# Mutating a nanobody against an MmcQ/YjbR family protein

The target is an MmcQ/YjbR family DNA-binding protein from Xanthomonadaceae.

Target sequence: MPARPKVDEKTLRGWMEGWPGVGTDVKWGNDLCFLVAGKMFCVHCLDGAGKGSLSFKVEDARFLELTDRPGFVPAPYLARAHWVKLDDPSALARAELQALLRRAYELILARLPKKTQRELAG

Starting nanobody, numbered sequentially rather than by an antibody scheme: QVQLQESGGGLVQAGGSLRLSCAASAAIFEFYIVGWYRQAPGKERAAAAAAGGDGNTWAADSVKGRFTISRDNAKNTVYLQMNSLKPEDTAVYYCAAYDVRELGGDYWGQGTQVTVSS

Predicted starting complex, target first:
């Protein structure tokens, strides 16, 4: 597969902005953060050496498995919390990437107070 | 809750140096990304430098080569060594911390004034 469509800011917003409770914020220079009820689940680097990369939360049990795959590394700054970084998101099949991002959202959603979870489900 | 206390600000002549410190009250400091923001008069607050608990550091282009961030996890402290200071570095410098486990909200210090005279 010589070229998959670029996974850029527009694509990510199209996938995730419609998910209940999702907002965005730019932190620490040029990091576009996707949040659910104010808590980060995914970070997209907009500029600099890591431009285009995607970091996101994974299950604790999957951290070692995922970071052993080509193209995945422990996320700088966030590895202690079991975040991974995908240097080139377009190298991954789109359906698999979307499933990983959906799972990141669900992991963080599940940590929210139960009242908040119910509010977002309605 | 994390409390952050900045120190080390003051008045210095252009070309001089200052070292800012940010002491944090945190149970497990290694889970915090700690950085420095600055706000010059009439300007928006801007990130200057940051240090992760894993040893990664970052500095904005405007200060790269002149400012060095470091951290001492045993003392729950982050330092900003500011060399070759210029009048445009005059600002209130704020320490900020982000808990990578909580994944939301920043903690902020009260700020320390740095004034660089020409």
């Amino acid at each position: 597969m010589p070229a998959r469509p670029k996974v850029d800011e527009k694509t990510l917003r199209g996938w995730m902005e419609g998910w209940p409770g999702v907002g965005t914020d730019v932190k620490w220079g040029n990091d576009l953060c996707f949040l659910v009820a104010g808590k980060m689940f995914c970070v997209h680097c907009l500029d600099g050496a890591g431009k285009g990369s995607l970091s996101f939360k994974v299950e604790d049990a999957r951290f070692l498995e995922l970071t052993d795959r080509p193209g995945f590394v422990p996320a700088p700054y966030l590895a202690r919390a079991h975040w991974v970084k995908l240097d080139d998101p377009s190298a991954l099949a789109r359906a698999e990437l979307q499933a990983l991002l959906r799972r990141a959202y669900e992991l963080i959603l599940a940590r929210l107070p139960k009242k908040t979870q119910r509010e977002l489900a309605g | 809750q994390v409390q952050l206390q900045e120190s080390g600000g003051g008045l210095v002549q252009a070309g001089g140096s200052l070292r800012l410190s940010c002491a944090a009250s945190a149970a497990i400091f290694e889970f915090y990304i700690v950085g420095w923001y600055r706000q010059a008069p009439g300007k928006e607050r801007a990130a200057a430098a940051a240090a992760g608990g894993d040893g990664n550091t970052w500095a904005a282009d405007s200060v790269k080569g002149r400012f060095t961030i470091s951290r001492d996890n045993a003392k729950n402290t982050v330092y900003l060594q500011m060399n070759s200071l210029k009048p445009e570095d005059t600002a209130v410098y704020y320490c900020a911390a982000y808990d990578v486990r909580e994944l939301g909200g920043d903690y902020w210090g009260q700020g320390t004034q740095v004034t660089v005279s020409s």

Every structure and outcome here is computed, not measured, and comes from assessing the interface in a predicted complex.

## Round 1: A50→L + D54→Q + Y98→W

What do three larger side chains in CDR2 and CDR3 do? The variant scores far below the starting design, with no reliable binding pose. Originally, A50 grazes target W28, D54 hydrogen-bonds to the backbone of target Y77, and Y98 rests against target W28 and M40. The added bulk may crowd these contacts.

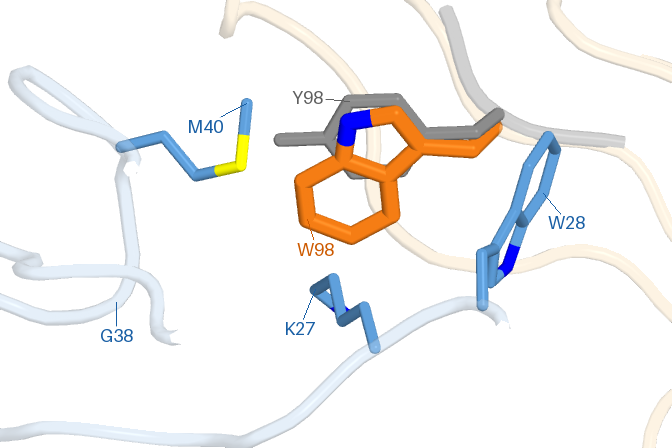
Y98→W overlaid on the earlier pose near target K27, W28 and M40, with the old side chain gray, the new one orange and target residues blue. The close-ups each come from a single predicted structure, whose polar contacts are dashed; the description keeps to bonds found in a majority of the models.

## Round 2: N56→D + L103→I

How do two mutations that preserve size fare? They score far below the start, and the prediction cannot place the nanobody confidently. N56 lies against target Y77, while L103 nestles among target K39, M40, W83 and I108, pairing backbones with M40. Isoleucine branches closer to the backbone and may fit badly there, though aspartate's charge could also be responsible.

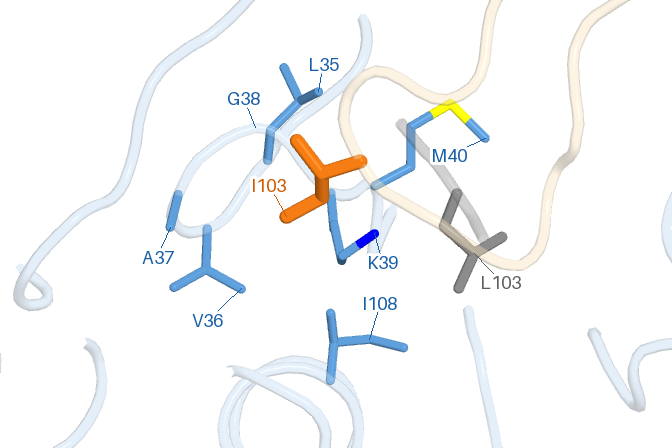
L103→I on the earlier pose, beside target K39, M40 and I108.

## Round 3: E30→R + D54→G + G105→R

What about two arginines and a glycine, spread across the CDRs? This design lands far below the start, its pose uncertain. E30 sits against target R80, where another arginine could be repelled, and glycine removes the side chain that bonds to target Y77. G105 only brushes target G38.

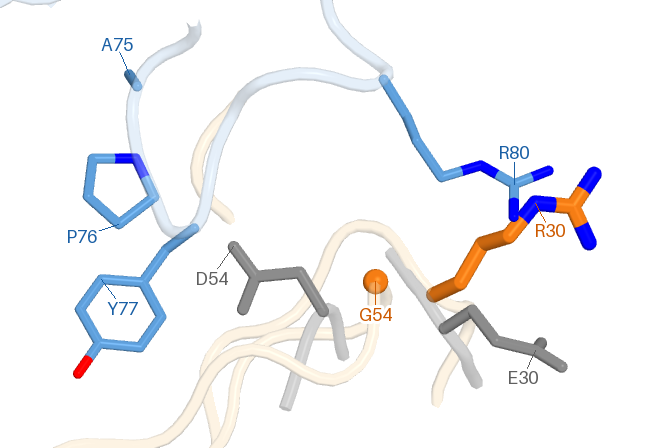
D54→G and E30→R with target P76, Y77 and R80.

## Round 4: Y98→E + G104→E + G105→I

How does CDR3 take two acids and an isoleucine? The result scores far below the start and has no dependable pose. Glutamate replaces the ring lying against target W28 and M40. The two glycines, which skim target G38, may also give the loop flexibility it needs.

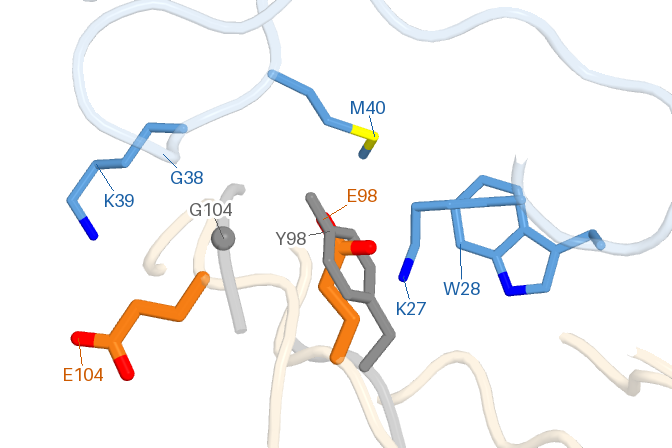
Y98→E and G104→E near target W28, G38, K39 and M40.

## Round 5: N56→S + V100→I

What happens when a CDR2 residue shrinks and a CDR3 residue grows? The pair scores above the start and becomes the current lead. Their partners are unchanged: S56 touches target Y77, and I100 touches target L78 and A81. Isoleucine's extra carbon may fill that hydrophobic patch better, but neither mutation can be credited alone.

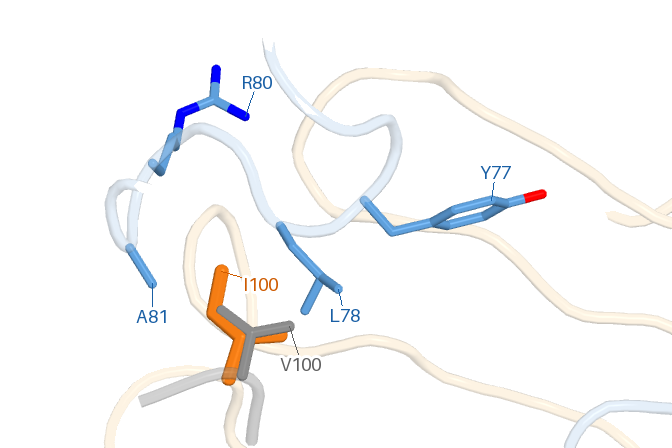
V100→I beside target L78 and A81.

## Round 6: W58→G

What comes of removing a whole side chain from CDR2? The design scores far above the current lead and takes its place. W58 leans on target W28 and G29, whereas G58 makes a backbone hydrogen bond to target Y77. The binder's S56 also gains a bond to that tyrosine's backbone. Losing the bulky ring plausibly lets CDR2 settle around Y77.

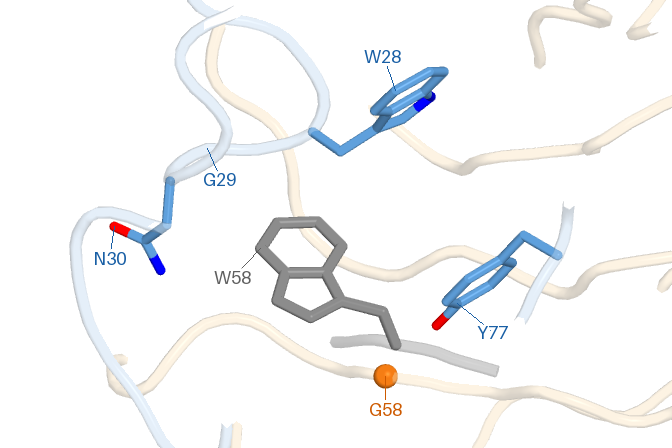
W58→G with target W28, G29 and Y77.

## Round 7: A50→P + Y98→K + L103→F

How do a CDR2 proline and a new lysine and phenylalanine in CDR3 compare? They score far below the current lead, without a trustworthy pose. Lysine puts a positive charge where Y98 meets target K27, W28 and M40. Phenylalanine may overfill L103's niche by target M40 and W83, and proline could distort CDR2.

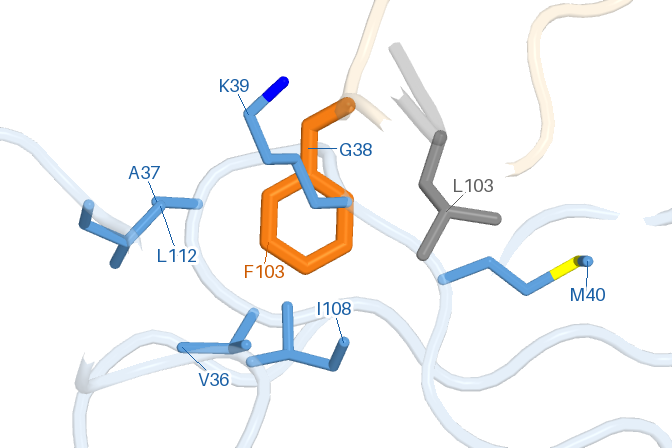
L103→F superimposed on the earlier pose, near target K39, M40 and I108.

## Round 8: D54→Y + S56→H + G58→N

What if three CDR2 residues grow together? The variant falls far below the current lead, and its placement is unresolved. All three original residues hydrogen-bond to target Y77, so larger replacements may break up that close arrangement.

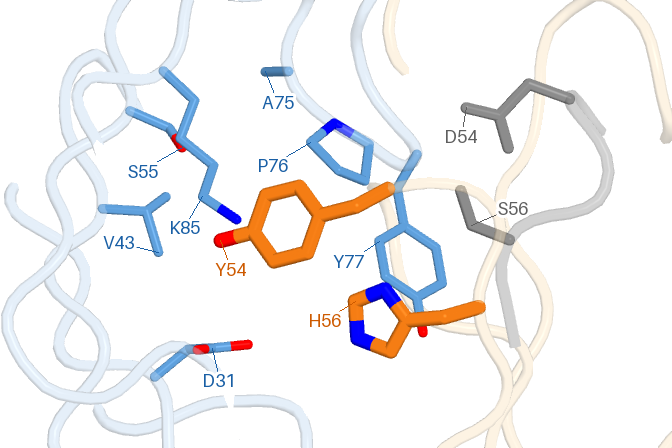
D54→Y and S56→H on the earlier pose, around target A75, P76 and Y77.

## Round 9: I100→F + R101→E

What do a ring and a charge reversal do in CDR3? Together they score far below the current lead, with no convincing pose. Phenylalanine may be too large for I100's spot against target L78 and A81. R101 bonds to target R111 through its backbone, so that contact does not explain a side-chain preference.

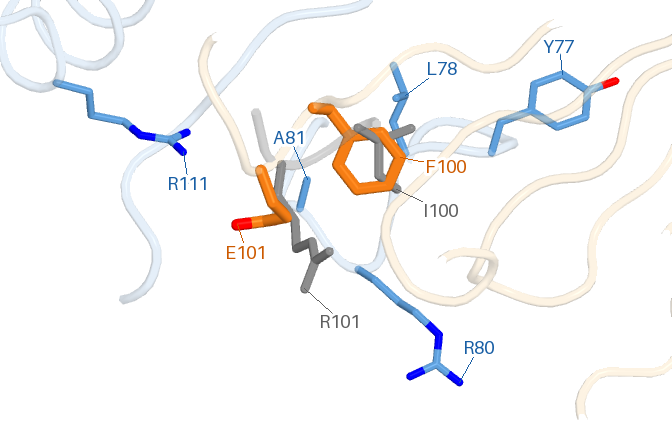
I100→F and R101→E with target L78, A81 and R111.

## Round 10: F31→Y + D54→Y + L103→K

How does one mutation in each CDR play out? The score is far below the current lead's, and no firm pose emerges. F31, against target R80, gains only a hydroxyl. Likelier causes are losing the aspartate that bonds to target Y77 and putting a charge beside target K39, M40 and W83.

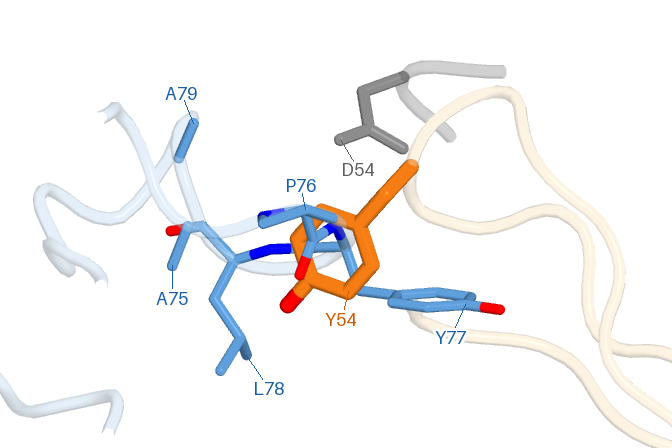
D54→Y overlaid on the earlier pose by target P76, Y77 and L78.

## Round 11: D54→Y + S56→Y + T57→S

What about two tyrosines and a serine in CDR2? This set scores far below the current lead and cannot be positioned reliably. T57 bonds to target Y77 through its backbone, which serine could also do. Suspicion falls more on the rings replacing the small hydrogen-bonding side chains of D54 and S56.

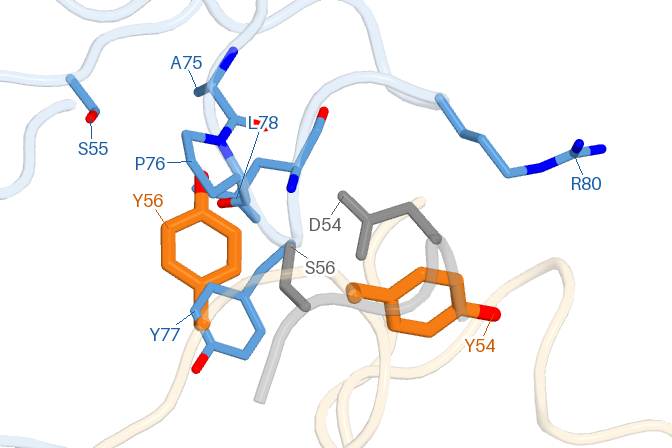
D54→Y and S56→Y on the earlier pose, near target P76, Y77 and R80.

## Round 12: E30→D + G105→E

What follows from a shorter acid in CDR1 and a new one in CDR3? The design scores about level with the current lead, which stays. D30 keeps the contact with target R80 and adds a salt bridge, with no evident net benefit. Position 105 has no consistent target contact before or after.

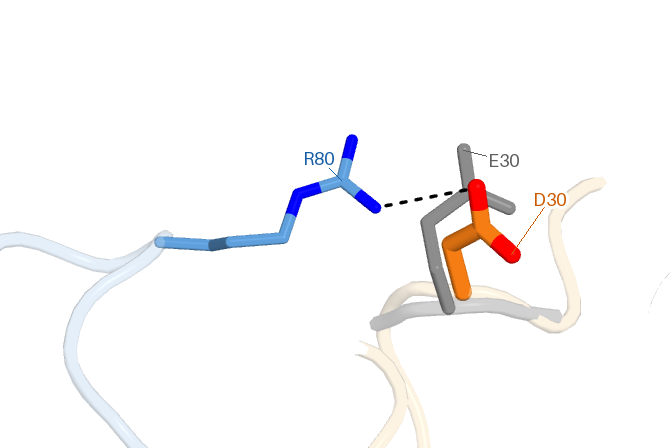
E30→D beside target R80.

## Round 13: I33→F + Y98→W

How do larger, aromatic side chains in CDR1 and CDR3 fare? They score far below the current lead, leaving the pose in doubt. I33 touches target W28 and Y77, and Y98 also touches target W28, so enlarging both may crowd that tryptophan.

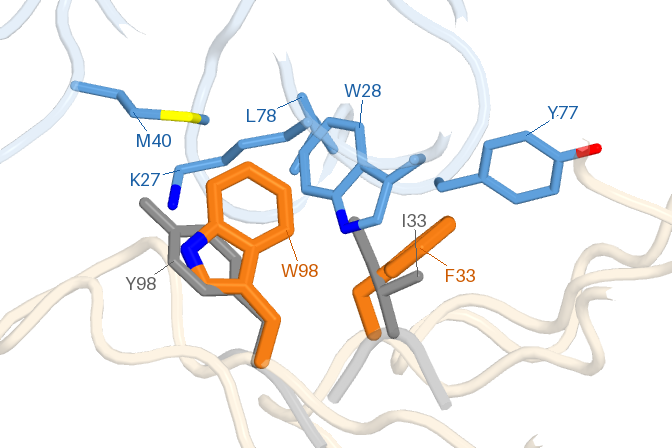
Y98→W and I33→F around target W28, M40 and Y77.

## Round 14: I28→D

What does an acid near the start of CDR1 do? It scores below the current lead. Neither residue contacts the target consistently, so the contacts offer no explanation. The isoleucine may help shape the nanobody's own loop.

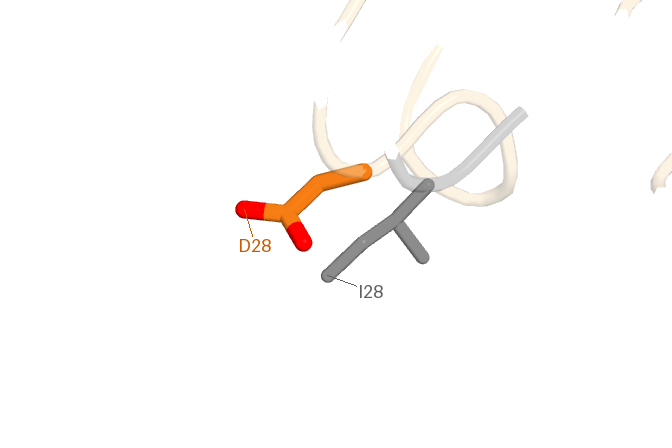
I28→D, with no target residue close enough to draw.

## Round 15: Y98→N + I100→V

What happens when two CDR3 side chains shrink? The variant ends up far below the current lead. N98 only grazes target K27 and M40 and loses W28, while V100 keeps target L78 but loses A81. Three other binder-to-target contacts go too: A47 with W28, T57 with Y77, and L103 with K39. The smaller residues appear to loosen the wider interface.

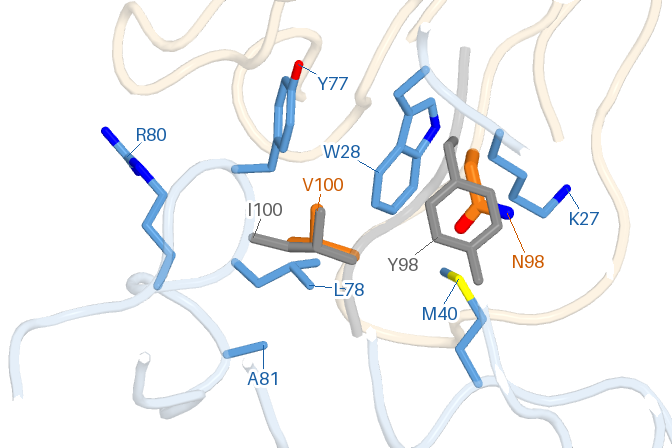
I100→V and Y98→N with target K27, W28, M40, L78 and A81.

## Round 16: E30→D + Y98→M + G105→E

What does a CDR3 methionine add to the pair from round 12? The trio scores far below the current lead. M98 still meets target W28 and M40 but misses K27, and the binder's L103 loses target K39. D30 and G53 make backbone hydrogen bonds to target R80.

Because the pair alone scores level, this comparison isolates Y98→M as the costly mutation. A flexible hydrophobic chain seems a poor substitute for tyrosine's flat ring.

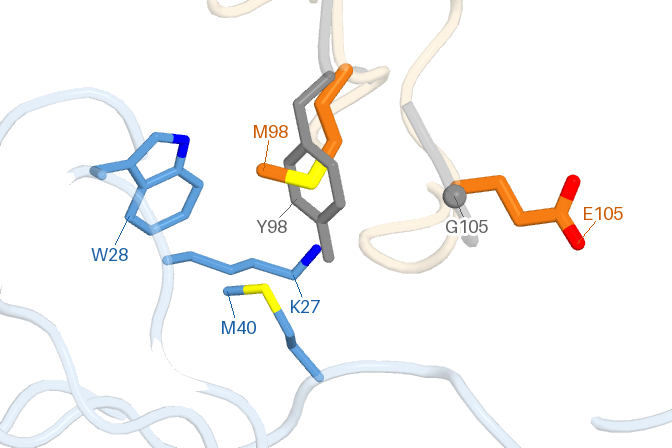
Y98→M and G105→E with target K27, W28 and M40.

## Round 17: A50→K + A51→I + Y98→W

How does tryptophan at 98 do alongside two larger CDR2 residues? The combination scores below the current lead. K50 reaches target W28 and Y77 and forms a salt bridge with target D31, while I51, like A51, just brushes Y77. W98 keeps target W28 and M40 but loses K27.

Meanwhile, the binder's D54 stops lying against target Y77 and S56 loses its bond there, which may outweigh the gains. Tryptophan at 98 evidently allows a pose, so it alone is unlikely to explain rounds 1 and 13.

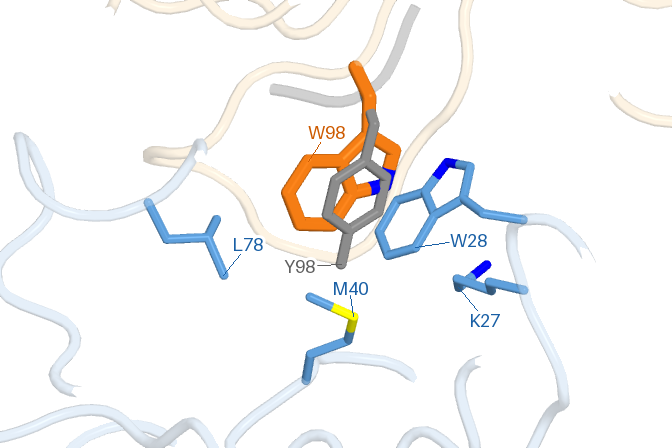
Y98→W beside target K27, W28 and M40.

## Round 18: E30→Y + S56→L + I100→V

What results from a tyrosine, a leucine and a valine across the CDRs? They score far below the current lead, with no credible pose. Leucine cannot make S56's side-chain bond to target Y77, and tyrosine removes the acid beside target R80. The starting design accommodates V100, so valine is an unlikely sole cause.

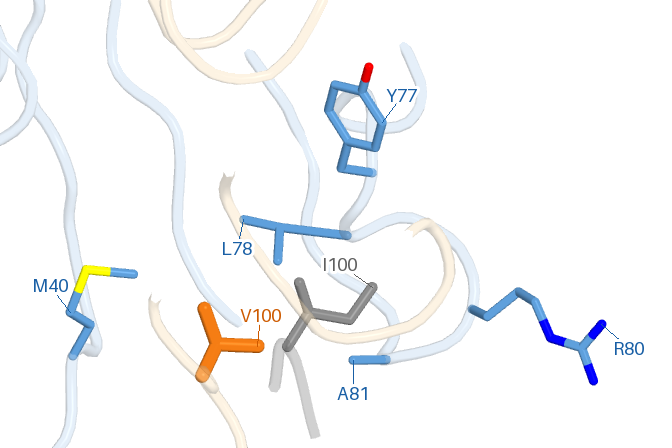
I100→V near target L78 and A81.

## Round 19: F31→Y + G105→E + D106→F

What about a CDR1 hydroxyl, with an acid and a ring in CDR3? This design scores above the current lead and replaces it. F106 trades D106's salt bridge with target K27 for close contact with both K27 and W28, and the binder's framework Y37 gains a hydrogen bond to the W28 backbone.

Y31 stays against target R80, and E105 has no lasting contact. The new ring at 106 is a plausible source of the gain, though it is not tested alone.

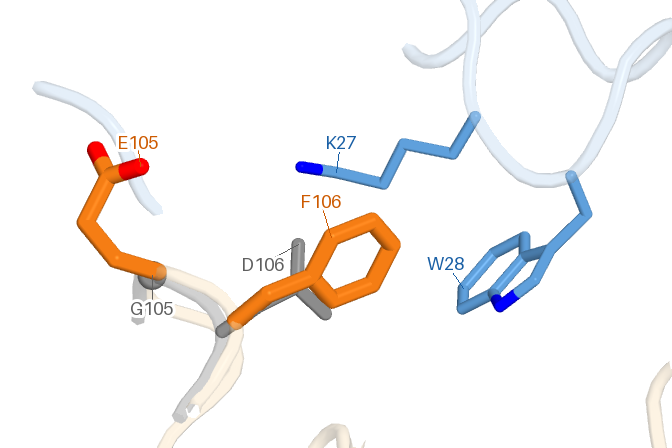
D106→F and G105→E with target K27 and W28.

## The resulting design

The best design comes from round 19 and carries F31→Y + N56→S + W58→G + V100→I + G105→E + D106→F. It scores far above the start, with a confidently predicted interface.

Final sequence: QVQLQESGGGLVQAGGSLRLSCAASAAIFEYYIVGWYRQAPGKERAAAAAAGGDGSTGAADSVKGRFTISRDNAKNTVYLQMNSLKPEDTAVYYCAAYDIRELGEFYWGQGTQVTVSS

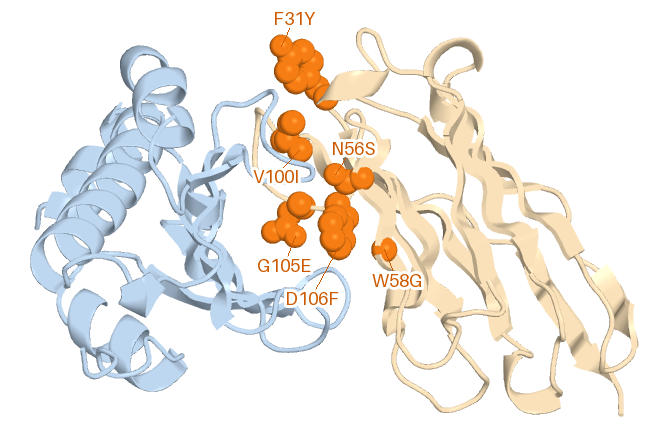
The whole final complex, with the target pale blue, the nanobody pale orange and side chains that differ from the start as orange spheres.

## What this target wants from a binder

Around target Y77, the predictions favor a compact CDR2 rich in hydrogen bonds: D54, S56, T57 and G58. Glycine at 58 is the clearest single gain. Every variant with a ring at 54 or 56 scores far below its lead, though always with other mutations present.

Around target K27, W28 and M40, they favor aromatic rings, Y98 and probably F106, supported by I33 and framework Y37 and A47. No variant replacing Y98 scores above its lead.

Medium aliphatic side chains appear to suit the other hydrophobic sites: I100 against target L78 and A81, and L103 against target K39, M40 and W83. The backbones of binder residues 101 to 103 add hydrogen bonds to target R111, K39 and M40. Beside target R80, the modelled interface accepts either acid at 30 and phenylalanine or tyrosine at 31.

The predictions argue against crowding CDR2, replacing Y98 or L103, and putting aspartate at the binder's position 28. An extra salt bridge is no guarantee of tighter predicted binding, and close fit around target W28 and Y77 appears to matter more.